Biochemist: The target is a YlxR domain-containing protein from Pseudonocardiaceae: MVRRRGSVFTHDGPVRTCIGCRARTSYAELLRVVAVDGTVIPDTRRRLPGRGAWLHPDPQCLRNAEKRRAFPRALRARGALDVEGVREHVERFGKTVAGSPRDRHEARKQVDPS

The starting binder is a nanobody: QVQLQESGGGLVQPGGSLRLSCAASGSIRYIYIMGWYRQVPGKERELVATITASGRTKFADSARGRFTISRGNAKNTVYLQMNNLKPEDTAVYYCWSIDYHAEVEKTWGQGTQVTVSS

Backbone model:
Amino acid sequence: MVRRRGSVFTHDGPVRTCIGCRARTSYAELLRVVAVDGTVIPDTRRRLPGRGAWLHPDPQCLRNAEKRRAFPRALRARGALDVEGVREHVERFGKTVAGSPRDRHEARKQVDPS
Amino acid sequence: QVQLQESGGGLVQPGGSLRLSCAASGSIRYIYIMGWYRQVPGKERELVATITASGRTKFADSARGRFTISRGNAKNTVYLQMNNLKPEDTAVYYCWSIDYHAEVEKTWGQGTQVTVSS
């Protein structure tokens, strides 16, 4: 069986609840995140101080967590949090739905007559 | 490692305006948040304003209504527009950021002097 991503691991570590889908999962499968100054930061080394929350690093769980406003609740933050750093992390690791790269319709921003 | 360079400080009369700029360079992967602190000699640094990657802003009470903060298109530059400046705004202004490599630690610029005097 060829494994490319999500290698099969045997873990006896703690179980955590994903704030996106609410499933209880081995923490080895989850991304820890923390809130700093109104933004949510991925804690990939699981060493950052403060209250953390756990999320499957995939677009659907991120979308669900956003729709349910789970980040402020789980992180005990006052008001909305910026999750773009977590979104960048999720997109970079390739757990998104397989699809074409975004078509690039770049605005041409040069050719100034002088 | 991210490095920050401030510019735009100087001498201005009360009621005047200044625009501070801060550009990030070096090994940039992602900057989660940028902002400004200021320091009057003999006092602790104090927050002036912050802006997140999505553009959410926060201001200290002393700055609200007079200052605005924005990020450049690439999100690696931050600007502080300071209007209706008062002598109490005299300080060294420090740019700071939190980025992917520094985790939650702030990276600081060298500071730029703002002096409001007649």

Numbering each chain sequentially, without an antibody scheme, how does the binder sit?

Structural biologist: In CDR1, Y32 rests against target I41, P42 and G85, Y30 lies along target E84, G85 and E88, I33 meets target D37 and T39, and R29 sits by the similarly charged target R92. In CDR2, T52, A53 and S54 hydrogen-bond to target D82. In CDR3, E103 forms a salt bridge with target R45, and V104 touches target V36 and L48. All structures and binding outcomes here are computed, not measured.

Biochemist: How does Y30→E + G55→R + K106→I stack up against the start?

Structural biologist: Behind it in predicted binding, with no reliable pose. The change at binder 30 replaces a ring with an acid beside target E84 and E88, which may cause repulsion, but the other changes could contribute. We keep the start as the current lead.

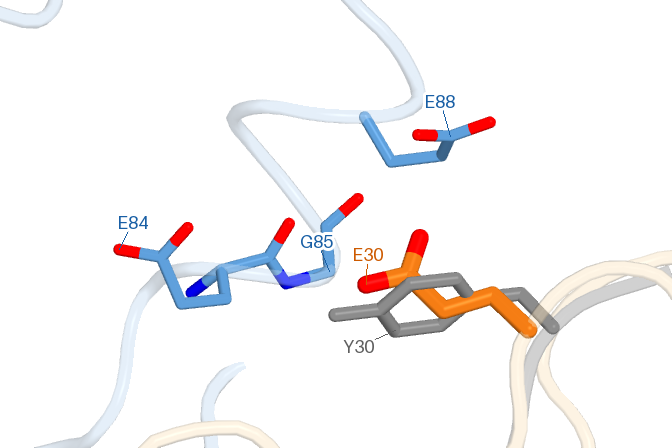
Y30→E is overlaid on the starting pose near target E84, G85 and E88, with the old side chain gray, the new one orange and target residues blue. Dashes in these pictures mark polar contacts in a single prediction; only those that persist from model to model count as bonds in the text.

Biochemist: Does Y30→K + I98→Y + E103→L make the binder less effective?

Structural biologist: Yes, it is predicted to bind less well, and its placement is uncertain. It gives up the binder's Y30 ring and the acid paired with target R45, while enlarging residue 98. No single change can be blamed.

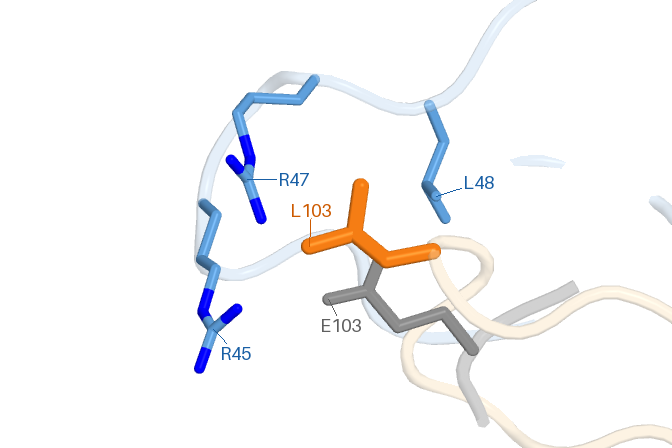
E103→L is overlaid on the starting pose near target R45, R47 and L48.

Biochemist: Would I98→F alone bind any differently?

Structural biologist: Yes, more weakly in the prediction, again without a dependable pose. Binder I98, in CDR3, only grazes target V36, D37 and I41, and a rigid ring may not fit that space.

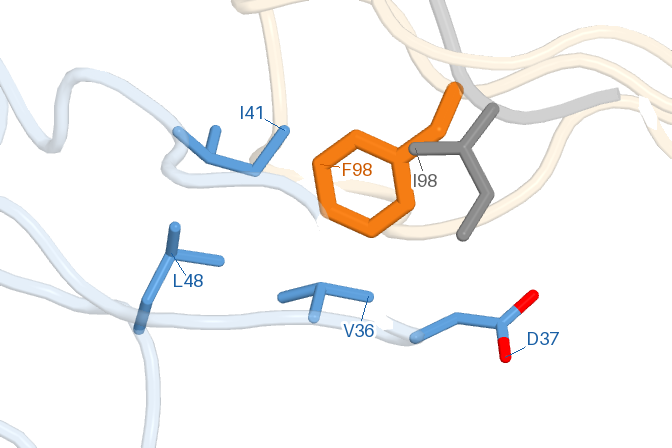
I98→F is shown with target V36, D37, I41 and L48.

Biochemist: Is A102→D an upgrade?

Structural biologist: Yes, a large predicted upgrade, and it becomes the current lead. Neither side chain at this CDR3 position steadily touches the target, so direct contacts don't explain it. Elsewhere, binder Y32 and R56 gain hydrogen bonds to target H89 and the G38 backbone, respectively, and binder K58 pairs with target D37. The binder loses S54's backbone bond to target D82 and V104's contact with target L48.

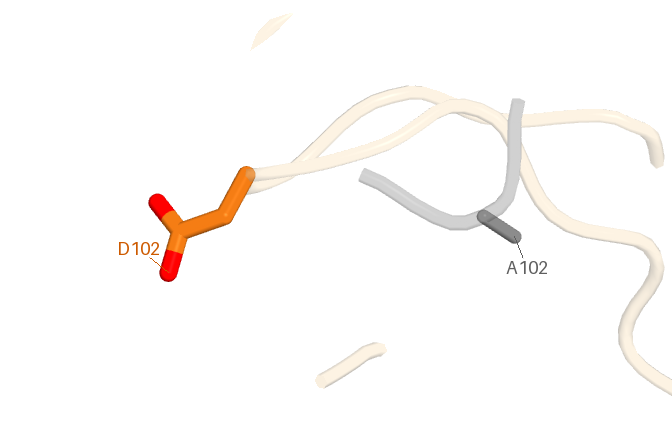
A102→D is shown with no target residue close enough to draw.

Biochemist: Does T52→N hurt or help?

Structural biologist: It helps predicted binding and is carried forward. In the current lead, binder T52 simply leans on target T39. Asparagine keeps that contact and hydrogen-bonds to target T39 and D82, plausibly because its amide reaches farther and can both donate and accept.

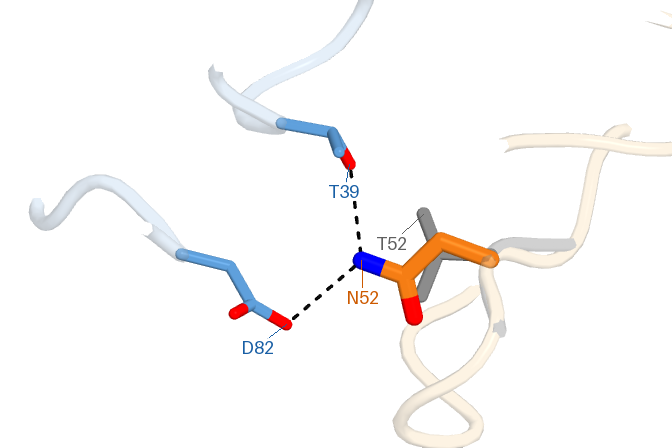
T52→N is shown with target T39 and D82.

Biochemist: Does N52→D tend to improve or spoil binding?

Structural biologist: It spoils it, by the prediction. Aspartate holds on to target T39 but loses the bond to target D82, although binder R56 now touches that residue. Replacing a donor with a negative charge beside an acid probably explains the drop. N52 stays.

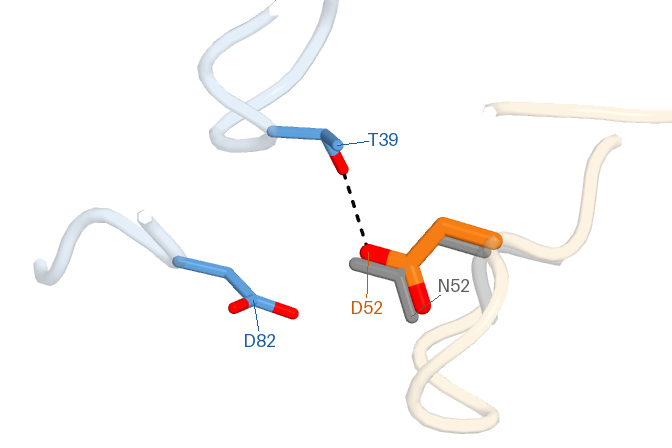
N52→D is shown with target T39 and D82.

Biochemist: How does Y32→Q compare with the current lead?

Structural biologist: Far behind in computed binding, with no trustworthy pose. The binder's ring covers target I41, P42 and G85, a largely nonpolar patch that a flexible, polar glutamine probably covers poorly.

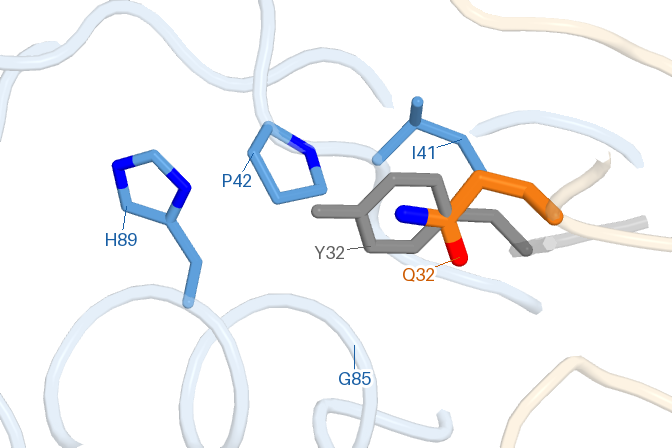
Y32→Q is shown with target I41, P42, G85 and H89.

Biochemist: Does R56→N make binding less effective?

Structural biologist: No, it is predicted to be about equally effective. Binder R56 hydrogen-bonds to the target backbone at G38 and A80, whereas asparagine merely brushes target D82. Those bonds seem dispensable, but the current lead stands.

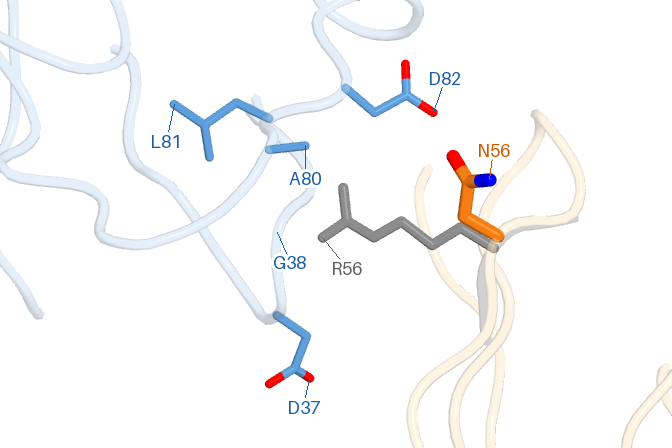
R56→N is shown with target D37, G38, A80, L81 and D82.

Biochemist: Would R56→N + D99→F + Y100→R bind any differently?

Structural biologist: Yes, more strongly in the prediction, making it the current lead. Binder Y100 lies against target H89 and F93; arginine keeps the F93 contact and forms a salt bridge with target E88, despite nearby target R92. Binder N56 now bonds to target D82, while residue 99 has no steady contact before or after. Binder W96 gains contact with target V36, as R29 and I33 lose some packing. The salt bridge is an appealing explanation, but the gain belongs to the combination.

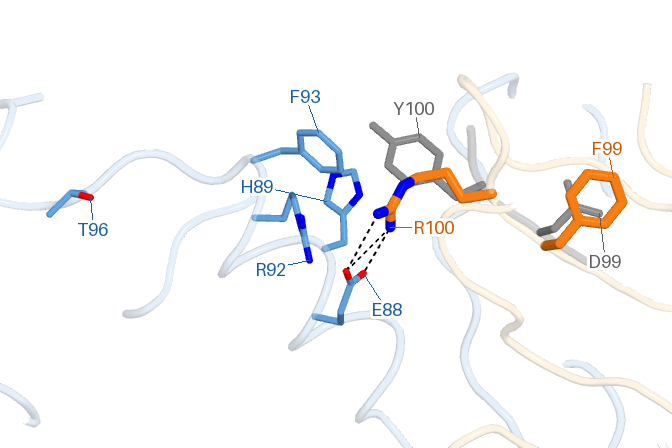
Y100→R and D99→F are shown with target E88, H89, R92, F93 and T96.

Biochemist: Is Y32→F an upgrade?

Structural biologist: No, a sideways move in predicted binding, so Y32 stays. Phenylalanine covers the same target I41, P42 and G85, suggesting that the ring matters and the hydroxyl adds little.

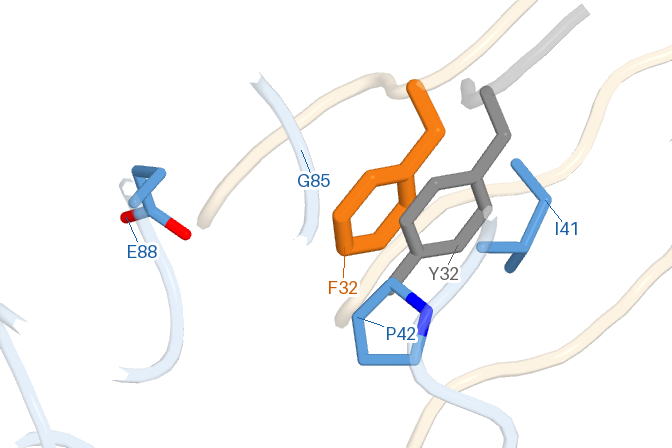
Y32→F is shown with target I41, P42, G85 and E88.

Biochemist: Does E103→G hurt or help?

Structural biologist: Neither, as modelled, and it isn't kept. Binder E103 now hydrogen-bonds to target T44 and rests on target R45; glycine hardly reaches either. Binder K58 gains a salt bridge with target D37, which may compensate.

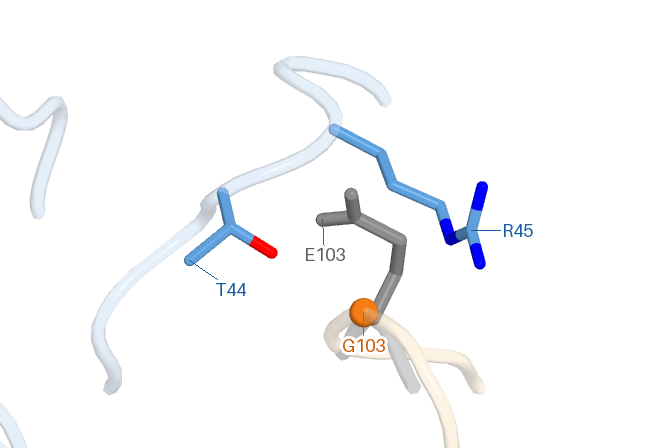
E103→G is shown with target T44 and R45.

Biochemist: Does Y32→L + N56→T + V104→L improve or spoil binding?

Structural biologist: It spoils predicted binding badly, leaving no reliable pose. Losing the binder's ring at 32 is a plausible cause, given the glutamine result. But the mutant also alters binder N56, bonded to target D82, and V104, whose backbone bonds to target T44.

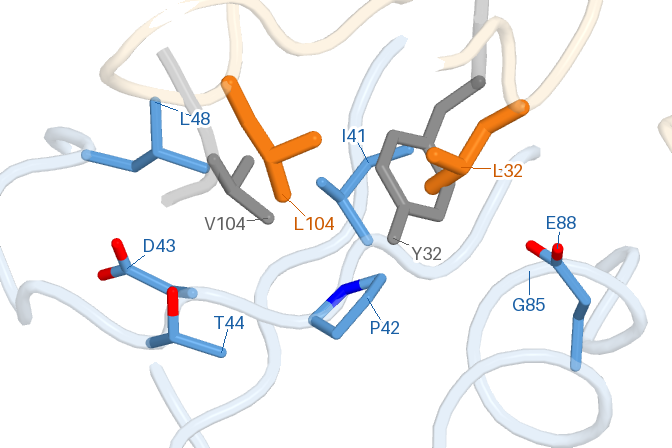
Y32→L and V104→L are shown with target I41, P42, T44, L48 and G85.

Biochemist: How does Y30→S + S54→D + V104→A stack up?

Structural biologist: Far behind the current lead in the prediction, with its position unresolved. It shrinks the binder side chains touching target E88 and T44, and puts an acid where binder S54 bonds to target D82. Lost packing and repulsion could both contribute.

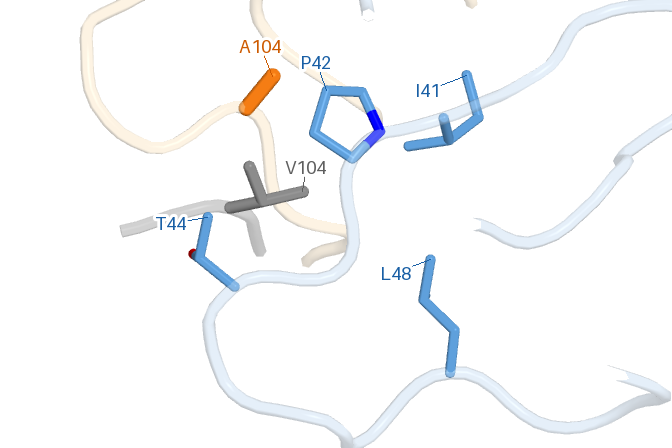
V104→A is shown with target I41, P42, T44 and L48.

Biochemist: Does K58→R make the binder less effective?

Structural biologist: No, expected binding is about the same. Both long, positive side chains lie against target D37, so they seem interchangeable. K58 remains.

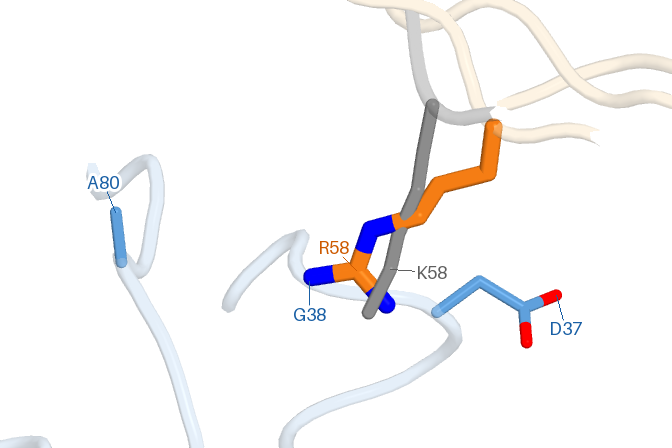
K58→R is shown with target D37, G38 and A80.

Biochemist: Would Y30→V + Y32→F + N52→D bind any differently?

Structural biologist: Yes, it is predicted to bind far more weakly. Binder F32 keeps the ring's contacts, but V30 scarcely reaches target E88, and D52 bonds only to target T39. Binder N56 loses its bond to target D82 and R100 its salt bridge, despite new hydrogen bonds elsewhere. The earlier single changes make D52 more suspect than F32, and V30 may add to the damage.

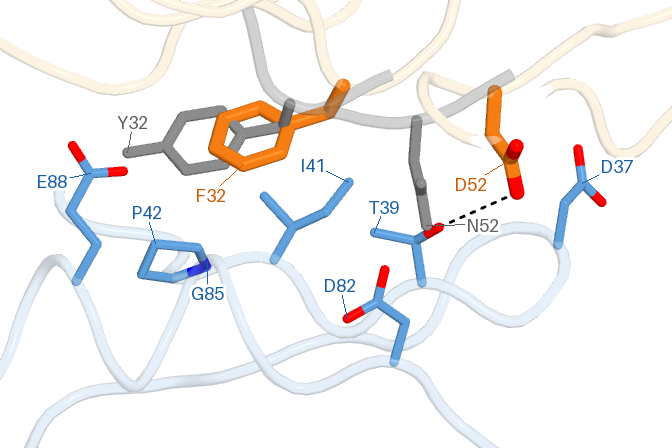
Y32→F and N52→D are shown with target T39, I41, P42, D82 and G85.

Biochemist: Is E103→N an upgrade?

Structural biologist: No, the prediction is level, so E103 stays. Asparagine preserves the bond to target T44 and the contact with target R45. Along with glycine, it suggests the charge here is optional.

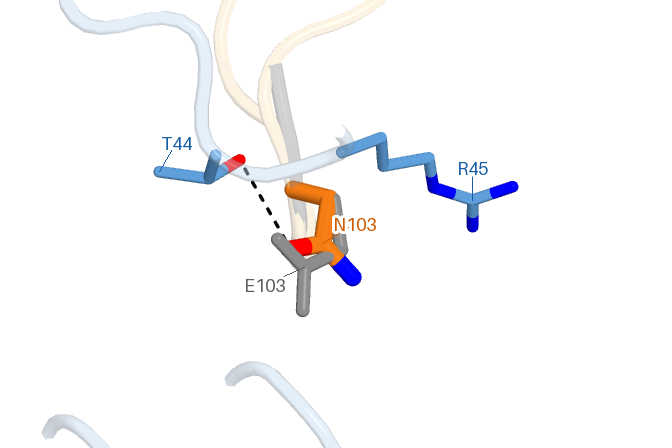
E103→N is shown with target T44 and R45.

Biochemist: Does reverting with N52→T hurt or help?

Structural biologist: It hurts predicted binding and is dropped. Threonine bonds to target D82 but lets go of target T39, and the pose shifts. Binder Y30 and I33 gain packing, while N56, K58 and I98 lose contacts. Asparagine's advantage seems to be holding both target residues at once.

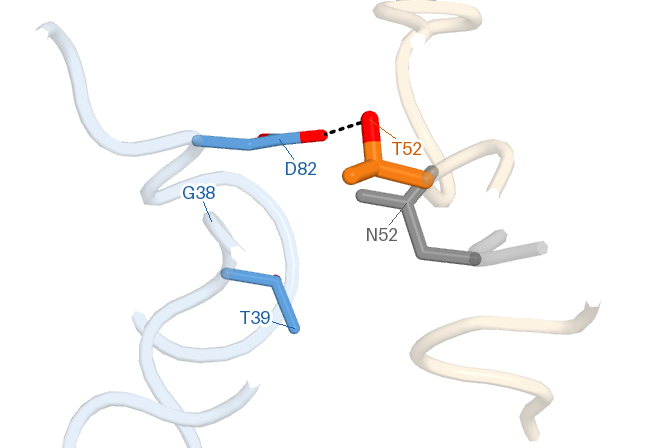
N52→T is shown with target G38, T39 and D82.

Biochemist: Does I33→V + K58→E + V104→T improve or spoil binding?

Structural biologist: It spoils it greatly in the prediction. Binder V33 only skims target T39, and E58 leaves target D37, possibly repelled. Binder T104 meets target V36 and L48 instead of T44. The pose moves, and binder N52 loses its bonds to target T39 and D82. These effects can't be assigned to one change.

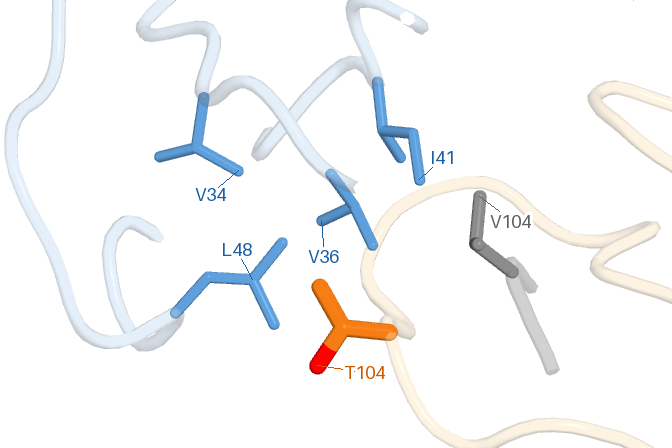
V104→T is shown with target V34, V36, I41 and L48.

Biochemist: How does N56→L compare with the current lead?

Structural biologist: Roughly level in computed binding, and it isn't adopted. Leucine cannot make asparagine's side-chain bond to target D82 and only brushes it, so that bond apparently contributes little.

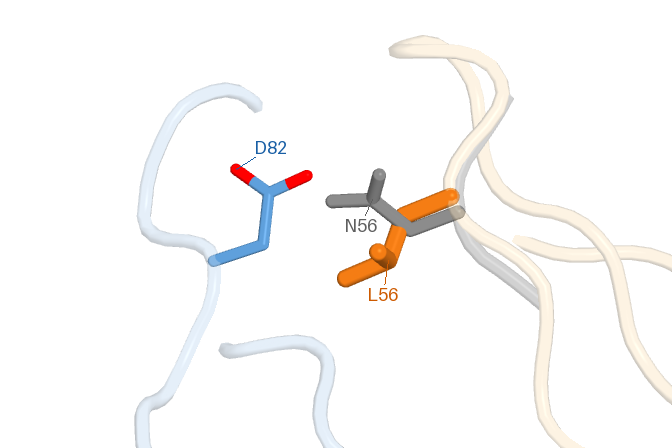
N56→L is shown with target D82.

Biochemist: Which design is best overall?

Structural biologist: The one carrying T52→N + R56→N + D99→F + Y100→R + A102→D, predicted to bind far better than the start, with a confidently modelled interface: QVQLQESGGGLVQPGGSLRLSCAASGSIRYIYIMGWYRQVPGKERELVATINASGNTKFADSARGRFTISRGNAKNTVYLQMNNLKPEDTAVYYCWSIFRHDEVEKTWGQGTQVTVSS

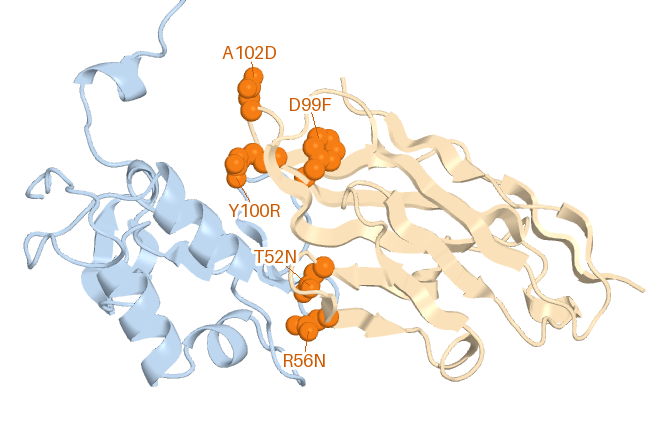
The final complex is shown with the target pale blue, the binder pale orange and side chains that differ from the start as orange spheres.

Biochemist: What does this target want from a binder?

Structural biologist: The predictions favor an aromatic ring at binder 32 over target I41, P42 and G85, and asparagine at binder 52 linking target T39 and D82, with binder S54 also bonding to D82. They prefer isoleucine to phenylalanine at binder 98, against target V36, I41 and L48, and accept lysine or arginine at binder 58 beside target D37.

They also favor binder D102, for unclear reasons, and the combination placing binder R100 against target E88 and F93. Binder Y30 and V104 look worth keeping, though neither is changed alone, while positions 56 and 103 are tolerant. Avoid losing the ring at binder 32 or putting an acid at 52. On weaker evidence from combined changes, also avoid acids at binder 30, 54 and 58, where the target already presents negative charge.